User: This target's chain ends in a tyrosine, and in the model that last aromatic ring sits within the site where a nanobody docks. The target is a DUF960 domain-containing protein, possibly shown as a single domain. Here are the two chains, each numbered sequentially from its first residue.

Target: MINTDMYITKGIQEHFSVPVQQVLWNIVMQREREAKKQGIKPDYLSVFHIRDTENKDEACIKLLQEEPPYSYKYRIKTKETFKKRKVYVIREDRNDIGSSYFVMLLPEEY

Starting nanobody: QVQLVESGGGLVQPGRSLRLSCAASGYTFATAILAWYRQAPGKQRELVASIFRGGSPIYADSVKGRFTISRDNGKNTVYLQMNSLKPEDTAVYYCNVPRKGYWGQGTQVTVSS

This is the structural model for those sequences.
């Protein structure tokens, strides 16, 4: 496994708790692992839609990627509220040194 | 033909400042994500800072609060202001356009007492 660095912007740091950030990171990394097993290179851009559900201790997280098309829906237990939030994670491949890094950011920071 | 040319490196004492510049020809920075990397002897090339097209930056933990990335799209140039330099900042610094694989030739920064 190649070493992978993960970065967040100030917007992410200010608006999302560390537990929520970890959930999003785990989802991205699981997508990377599953795609590798299938011989697929995931889209560098992951779009997360996070929203509250009717259950007060729950939120829904949907991951969308465009090329190739991919979606994944995840429900988490949390006492936090999100209203309706969008988060990006981008992967930057450093093919010349055989590693990648990822940045989590708000859409307006992109 | 795309060229990225870094400048502003040099030899400085710890605690001093340098400002690096990277100008592009053959490619317009205006909508690009731009980055600075560095590579110290015997180490892997590492991200120092990146700036998104909307102007939001990210920084490696080792440089947060000391370095500032900025862009001037009118001059087709990205900058790295490096304050409070430490010997650990000694490296060749490279300008990069993520997603396009464009790299400059690098500029040497040496921080030594």
């Amino acid at each position: 496994m190649i070493n992978t660095d993960m970065y967040i912007t100030k917007g992410i740091q200010e608006h999302f708790s560390v537990p929520v950030q970890q959930v999003l990171w785990n989802i991205v990394m699981q997508r990377e692992r599953e795609a590798k097993k299938q011989g697929i290179k995931p889209d560098y851009l992951s779009v997360f839609h996070i929203r509250d559900t009717e259950n007060k201790d729950e939120a829904c997280i949907k991951l969308l990627q465009e090329e190739p098309p991919y979606s994944y829906k995840y429900r988490i237990k949390t006492k936090e509220t999100f209203k309706k939030r969008k988060v990006y994670v981008i992967r930057e491949d450093r093919n010349d040194i055989g590693s990648s890094y990822f940045v989590m950011l708000l859409p307006e920071e992109y | 033909q795309v060229q990225l040319v870094e400048s502003g490196g040099g030899l400085v004492q710890p605690g001093r400042s340098l400002r690096l510049s990277c100008a592009a020809s053959g490619y317009t920075f205006a909508t690009a994500i731009l980055a600075w990397y560095r590579q110290a002897p015997g180490k892997q090339r590492e991200l120092v800072a990146s700036i998104f097209r909307g102007g939001s930056p990210i920084y490696a933990d080792s440089v947060k609060g000391r370095f500032t990335i900025s862009r001037d799209n009118g001059k087709n140039t990205v900058y790295l202001q490096m304050n409070s330099l430490k010997p650990e900042d000694t490296a060749v610094y490279y300008c990069n356009v993520p997603r396009k694989g464009y790299w400059g030739q690098g500029t040497q920064v040496t921080v030594s007492s």

What does the nanobody hold on to at the start?

Reply: The tyrosine is Y110 of the target. Binder F52 lies against it and against target I90, V103 and L105, while binder R53 also touches Y110. Binder I58 covers target Y7 and V103, S56 meets E109, and R99 reaches Y44 and E92. From the framework, Y37 rests on target R94, L47 on Y7 and Y101, and R45 forms a salt bridge with D96. These structures, and every statement about binding that follows, come from computation; nobody has measured any of it.

User: Take S56T, I58F and Y59F together. What happens?

Reply: In the starting design, S56 touches target E109, I58 touches Y7 and V103, and Y59 only grazes Y7. With all three substitutions, computed binding goes up plainly, so this mutant becomes the best design so far. T56 now reaches T9 as well as E109, and F58 adds Y101 to its contacts, while F59 still just grazes Y7. The larger side chains at 56 and 58 probably help by covering more of the target, though the three changes aren't separated.

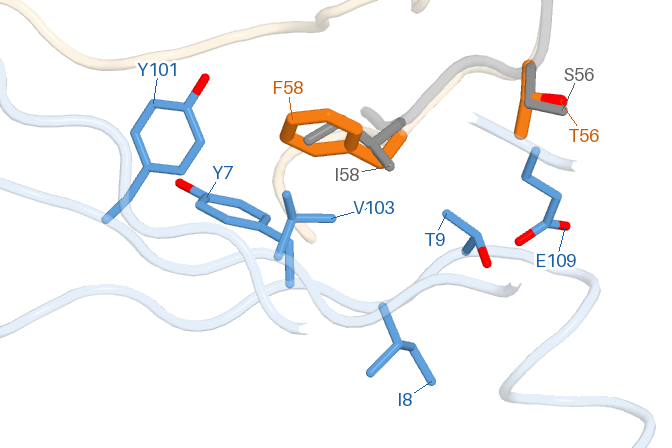
I58F and S56T are shown with the old side chains in gray, the new ones in orange and target residues Y7, T9, Y101, V103 and E109 among those in blue. In every panel, a dashed line is a polar contact in that particular model; the discussion ignores those that don't recur across predictions.

User: Keeping those three, what does adding I33Y, F52Y and P98L do?

Reply: I33 lightly touches target E92 and Y110, F52 lies on V103, L105 and Y110, and P98 rests against E92. The mutant's predicted affinity is far lower, and the model no longer places the binder dependably, so there are no new contacts to read. Extra bulk at 33 may crowd the site, but the blame can't be divided among the three. The best design so far is unchanged.

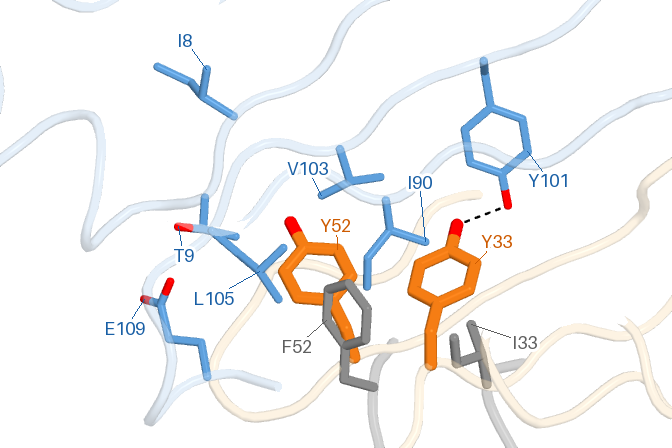
F52Y and I33Y are shown near target residues I90, Y101, V103 and L105.

User: What if F52Y comes instead with T56A and F58V?

Reply: Here F52 covers V103, L105 and Y110, T56 touches T9 and E109, and F58 covers Y7, Y101 and V103. The modelled interaction gets much weaker, and the mutant is dropped. This time the contacts can be read: Y52 keeps its three neighbors and gains an H-bond to E92, and P98 picks up R94. However, A56 loses T9, and V58 gives up Y101 and V103 for T9. The likeliest reason is that the smaller side chains at 56 and 58 cover less of the target.

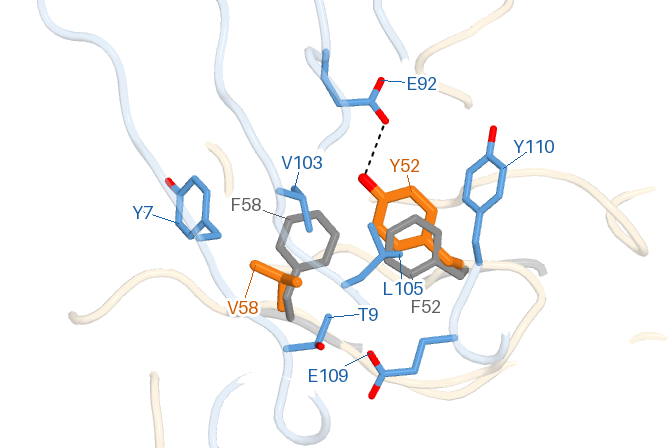
F52Y and F58V are shown beside target residues Y7, T9, E92, V103, L105 and Y110.

User: And R53Y, F58R and P98L, on that same best design?

Reply: R53 has only a light touch on Y110, F58 sits among Y7, Y101 and V103, and P98 meets E92. Computed binding drops sharply, with no trustworthy placement for the mutant. A charged arginine probably suits the largely nonpolar surroundings of position 58 poorly, although the other two substitutions may contribute. Nothing is carried forward.

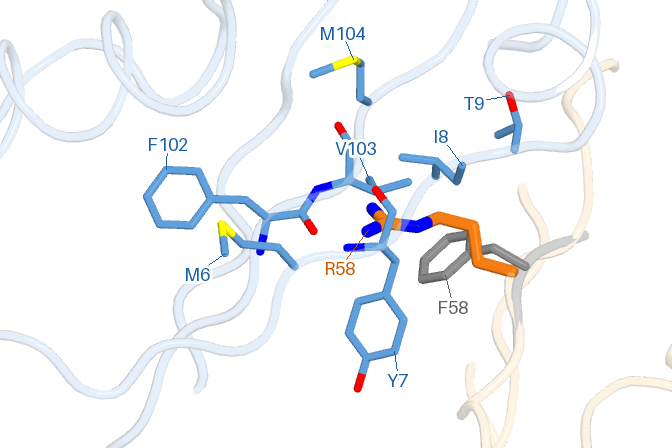
F58R is laid onto the earlier design's pose, near target residues Y7, I8, T9 and V103.

User: Now F52H, F58I and G101H. Position 58 goes back to its original isoleucine here.

Reply: Yes, and F52 gives up its place on V103, L105 and Y110, while G101 is only just in reach of D96. Predicted affinity is much lower, and the model gives no reliable interface. Histidine is more polar than phenylalanine, which may fit poorly beside V103 and L105. The shares of the three substitutions remain unknown, and the best design so far stands.

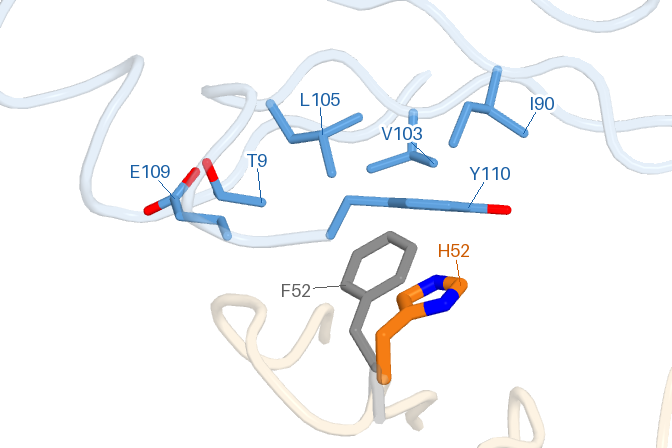
F52H is laid onto the earlier design's pose, near target residues I90, V103, L105 and Y110.

User: How does the mutant with S50L, R53I and F58D fare?

Reply: S50 grazes Y101, R53 grazes Y110, and F58 fills the space by Y7, Y101 and V103. The modelled interaction becomes far weaker, and no dependable binding arrangement remains. The aspartate at 58 is a plausible cause, since it puts a negative charge where an aromatic ring had nonpolar contact. The mutant is set aside.

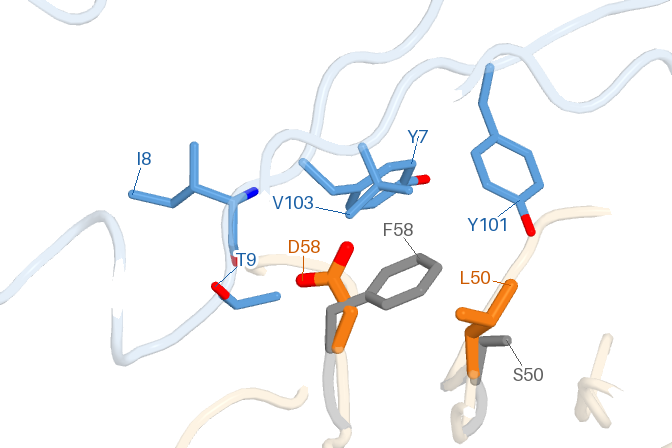
F58D and S50L are laid onto the earlier design's pose, near target residues Y7, I8, Y101 and V103.

User: What about F52D, R53E and F58N?

Reply: Those substitutions replace two aromatic residues and one arginine. F52 had V103, L105 and Y110, F58 had Y7, Y101 and V103, and R53 had its slight touch on Y110. Computed binding falls steeply, and the mutant's position on the target can't be trusted. Losing both nonpolar rings for polar or charged groups is the likely problem, without showing which loss matters more. The best design so far holds.

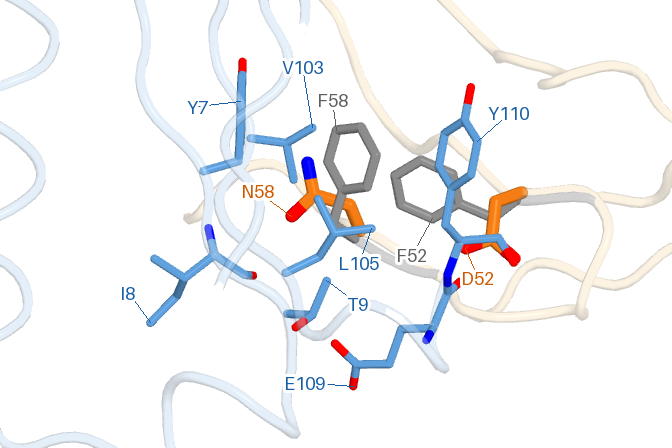
F52D and F58N are laid onto the earlier design's pose, near target residues Y7, V103, L105 and Y110.

User: Next, R53H, F59A and R99G. What was R99 doing?

Reply: R99 touches target Y44 and E92 and forms a salt bridge with E92. R53 and F59 make only slight contact, with Y110 and Y7 respectively. With the three replaced, predicted affinity is far lower and the predicted complex is unreliable. Glycine has no charged side chain to pair with E92, so the lost salt bridge may well matter, though R99G isn't tested alone. The design to build on doesn't change.

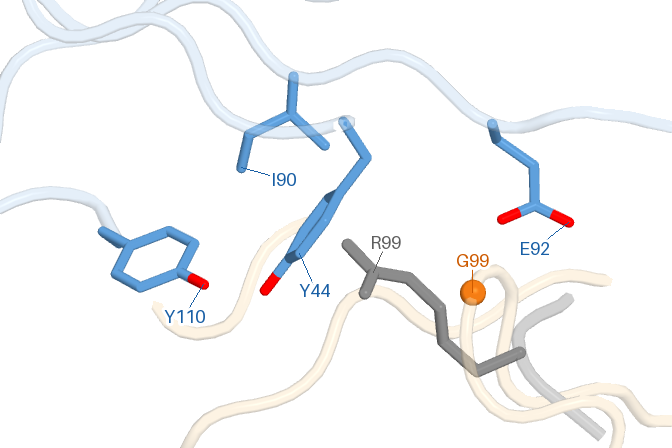
R99G is shown beside target residues Y44, I90, E92 and Y110.

User: Try F52Y again, now with T56K and G101T. Could the lysine pair with E109?

Reply: On charge alone, it could. T56 already touches E109 and T9, F52 touches V103, L105 and Y110, and G101 is at the edge of D96. Yet the mutant's modelled interaction is much weaker, and no dependable pose shows whether such a pair forms. The contacts don't explain the loss, so opposite charge alone is no guarantee here. The best design so far remains in place.

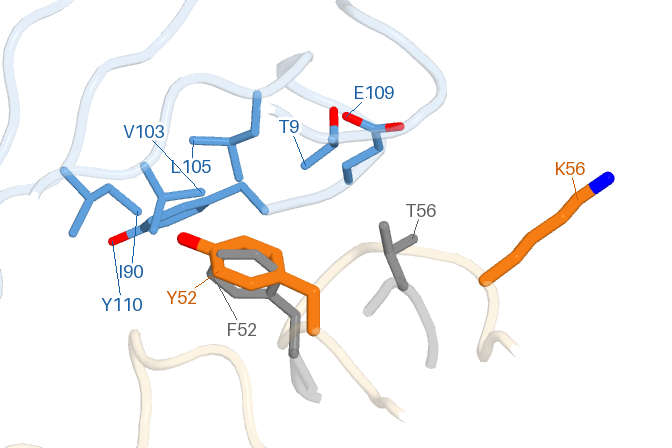
F52Y and T56K are shown near target residues T9, V103, L105, E109 and Y110.

User: S50H, T56S and F58Y look gentler. Do they help?

Reply: T56S restores the starting residue at a position touching T9 and E109. F58Y keeps an aromatic ring near Y7, Y101 and V103, and S50 merely skims Y101. Even so, computed binding goes down by a large margin, with no interface the model supports well. Tyrosine's added hydroxyl or histidine's bulk could be at fault, but the contacts don't settle it. The mutant isn't kept.

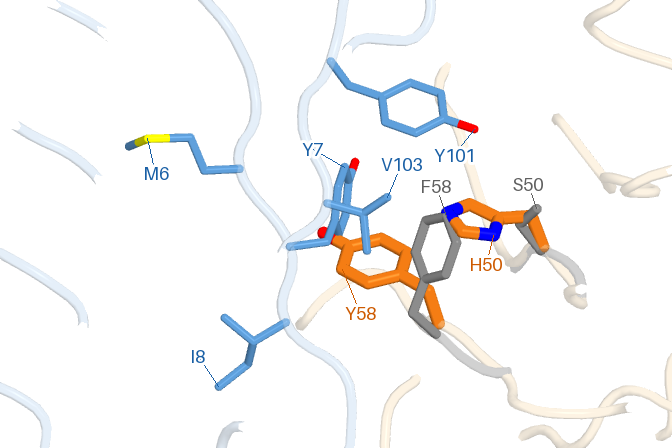
F58Y and S50H are laid onto the earlier design's pose, near target residues Y7, I8, Y101 and V103.

User: Then T28S, F52Y and G54S, still from the best design so far?

Reply: T28 and G54 have no steady contact with the target, while F52 lies on V103, L105 and Y110. Predicted affinity is far higher, and this mutant becomes the best design so far. Y52 keeps all three neighbors, S54 now touches E109 and its side chain H-bonds to that residue's backbone, and R99 gains an H-bond to Y110. S54's small hydroxyl probably helps, but the contribution of F52Y is open, since it also appears in three weaker mutants. S28 still makes no steady contact.

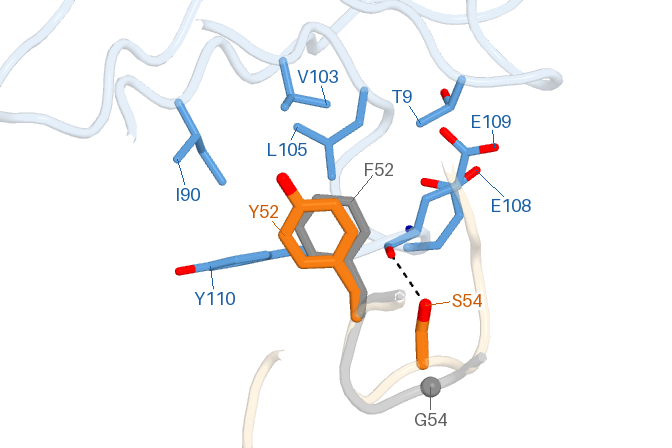
F52Y and G54S are shown near target residues V103, L105, E108, E109 and Y110.

User: From this new design, what do Y52F, R53S and T56I do?

Reply: Y52 sits on V103, L105 and Y110, R53 lightly meets Y110, and T56 touches T9 and E109. The mutant's computed binding is much lower, and its placement is no longer dependable. F52 served the previous best design, so the ring alone is an unlikely culprit. Isoleucine lacks threonine's hydroxyl, which may suit the surroundings of E109 less well, but that is only a guess among three changes. The substitutions are dropped.

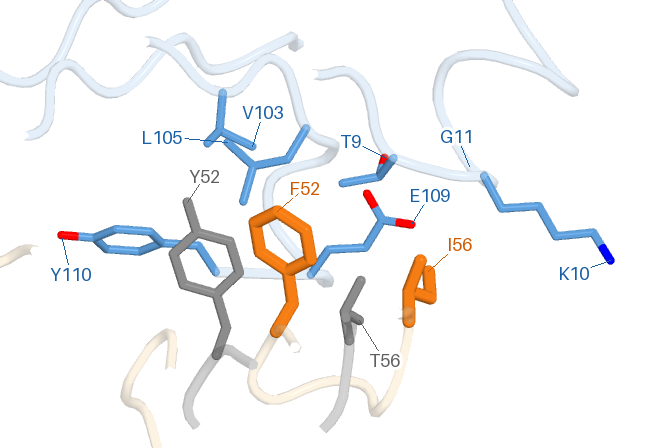
Y52F and T56I are shown near target residues T9, V103, L105, E109 and Y110.

User: And Y52Q, S54A and T56M?

Reply: Y52 and T56 have the contacts just described, and S54 holds the backbone of E109 through its side chain. The modelled interaction gets far weaker, with no reliable arrangement left. Alanine can't make that side-chain H-bond, and glutamine has no aromatic ring, so either loss could contribute. The best design so far is the same as before.

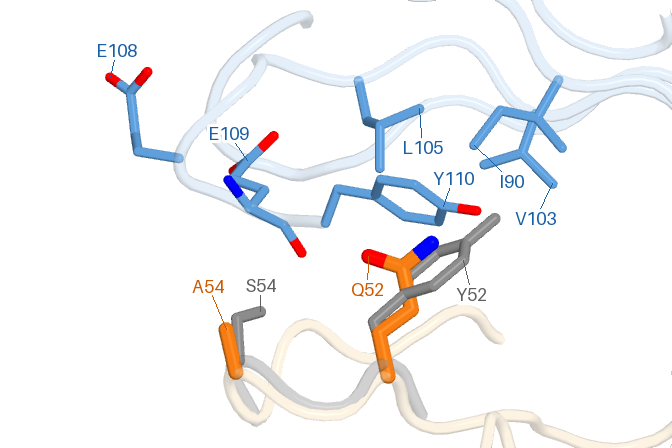
Y52Q and S54A are laid onto the earlier design's pose, near target residues V103, L105, E108, E109 and Y110.

User: What about S54Y, F58Y and R99I?

Reply: S54 contacts E109, F58 covers Y7, Y101 and V103, and R99 has its salt bridge with E92 plus the H-bond to Y110. Predicted affinity falls heavily, and the model can't settle on a pose. Isoleucine carries no charge for E92, which is a likely part of the loss, while the two added tyrosines leave their own share uncertain. This mutant goes no further.

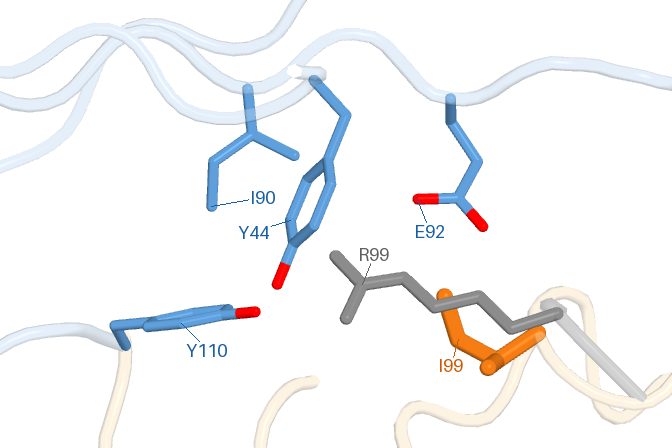
R99I is laid onto the earlier design's pose, near target residues Y44, I90, E92 and Y110.

User: Consider S54G, T56A and F58I, all smaller side chains.

Reply: They replace the residues at E109, at T9 and E109, and at Y7, Y101 and V103. Computed binding goes down, plainly but less drastically than in the other mutants of this design so far. A56 and I58 keep their old neighbors, Y52 gains an H-bond to E92, and G54 makes a backbone-to-backbone H-bond with Y110. What disappears is S54's contact and side-chain H-bond with E109, a likely reason for the loss, though not an isolated one. The best design so far stays.

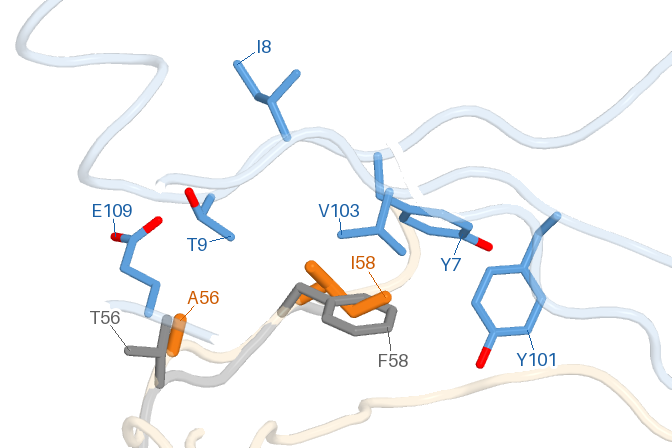
F58I and T56A are shown near target residues Y7, T9, Y101, V103 and E109.

User: Now the bulky and charged set: Y52W, S54W and R99E.

Reply: Y52 has V103, L105 and Y110, S54 has E109, and R99 has E92 and Y110. The mutant's predicted affinity is much lower, without a dependable interface. R99E would set one negative charge near another, at E92, so repulsion is a reasonable suspect. The two tryptophans could also be too large, and the set can't tell these apart. Nothing carries over.

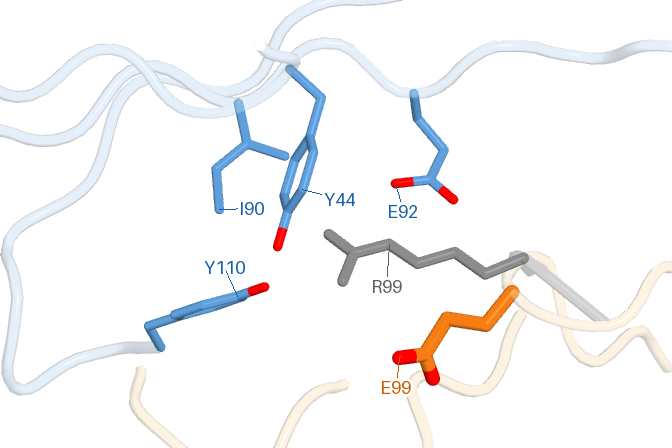
R99E is laid onto the earlier design's pose, near target residues Y44, I90, E92 and Y110.

User: R53K, S54N and T56E, then?

Reply: R53K keeps the positive charge at a spot that barely meets Y110. S54N alters the residue bonded to E109's backbone, and T56E changes the one touching T9 and E109. The modelled interaction is far weaker, and the binder has no trustworthy position. Glutamate at 56 probably repels E109, although the other substitutions may matter too. The design to beat is unchanged.

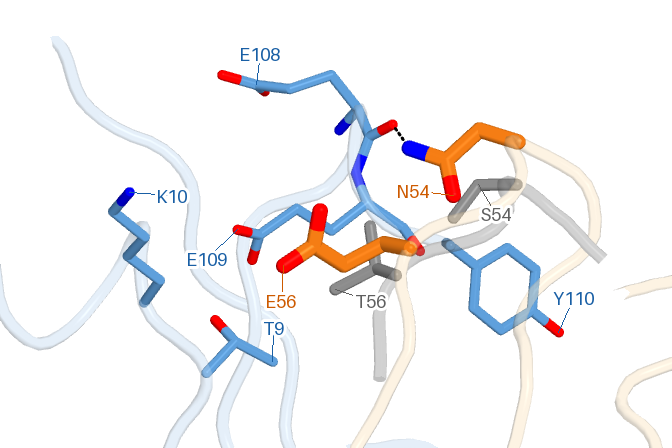
S54N and T56E are shown near target residues T9, K10, E108, E109 and Y110.

User: And I33G, T56V and R99Q?

Reply: I33 makes slight contact with Y110, T56 touches T9 and E109, and R99 pairs with E92 and H-bonds to Y110. Computed binding drops greatly, again with no reliable pose. Glutamine is polar but uncharged, so it can't replace the salt bridge, which may explain part of the loss. The best design so far keeps its place.

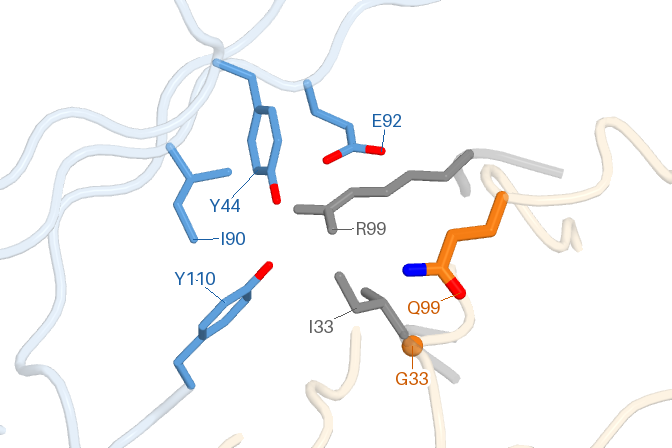
R99Q and I33G are laid onto the earlier design's pose, near target residues Y44, I90, E92 and Y110.

User: Which design does that leave on top, and what should I learn from it?

Reply: The best overall is the mutant that added T28S, F52Y and G54S to S56T, I58F and Y59F. Its predicted affinity is far higher than the start's, and its modelled interface earns moderate confidence.

Final nanobody: QVQLVESGGGLVQPGRSLRLSCAASGYSFATAILAWYRQAPGKQRELVASIYRSGTPFFADSVKGRFTISRDNGKNTVYLQMNSLKPEDTAVYYCNVPRKGYWGQGTQVTVSS

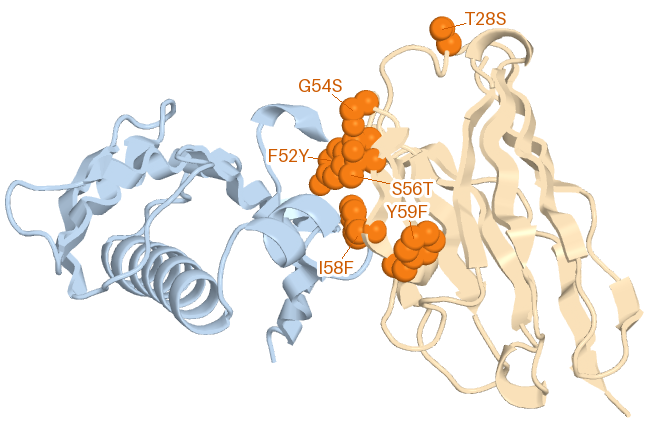
The whole final complex is shown with the target in pale blue, the binder in pale orange and the side chains that differ from the start as orange spheres.

The predictions favor a binder that matches each part of this site. At 58, they favor phenylalanine against target Y7, Y101 and V103; charged or strongly polar replacements all accompany large losses, and tyrosine fares no better in either mutant that has it. At 52, an aromatic ring suits V103, L105 and Y110. Tyrosine is in the final design, but its advantage over phenylalanine is never isolated.

At 54, serine is favored for its small size and its H-bond to the backbone of E109. At 56, threonine meets T9 and E109, and neither charge, nor a larger nonpolar group, nor alanine improves on it in the mixtures tried. At 99, keep arginine for E92 and Y110: every mutant without it is predicted to bind much more weakly, though always with other changes present.

Leave R53 and P98 alone as well, since no mutant replacing either improves, even if R53's slight contact doesn't explain why. Framework residues Y37, L47 and W103 also touch the target in the final model, at R94, at Y7 and Y101, and at D96, but no substitution tests them. Above all, avoid putting negative charge near E92 or E109, or charge into the nonpolar surroundings of 58, and treat each lesson as provisional because the substitutions always come in threes.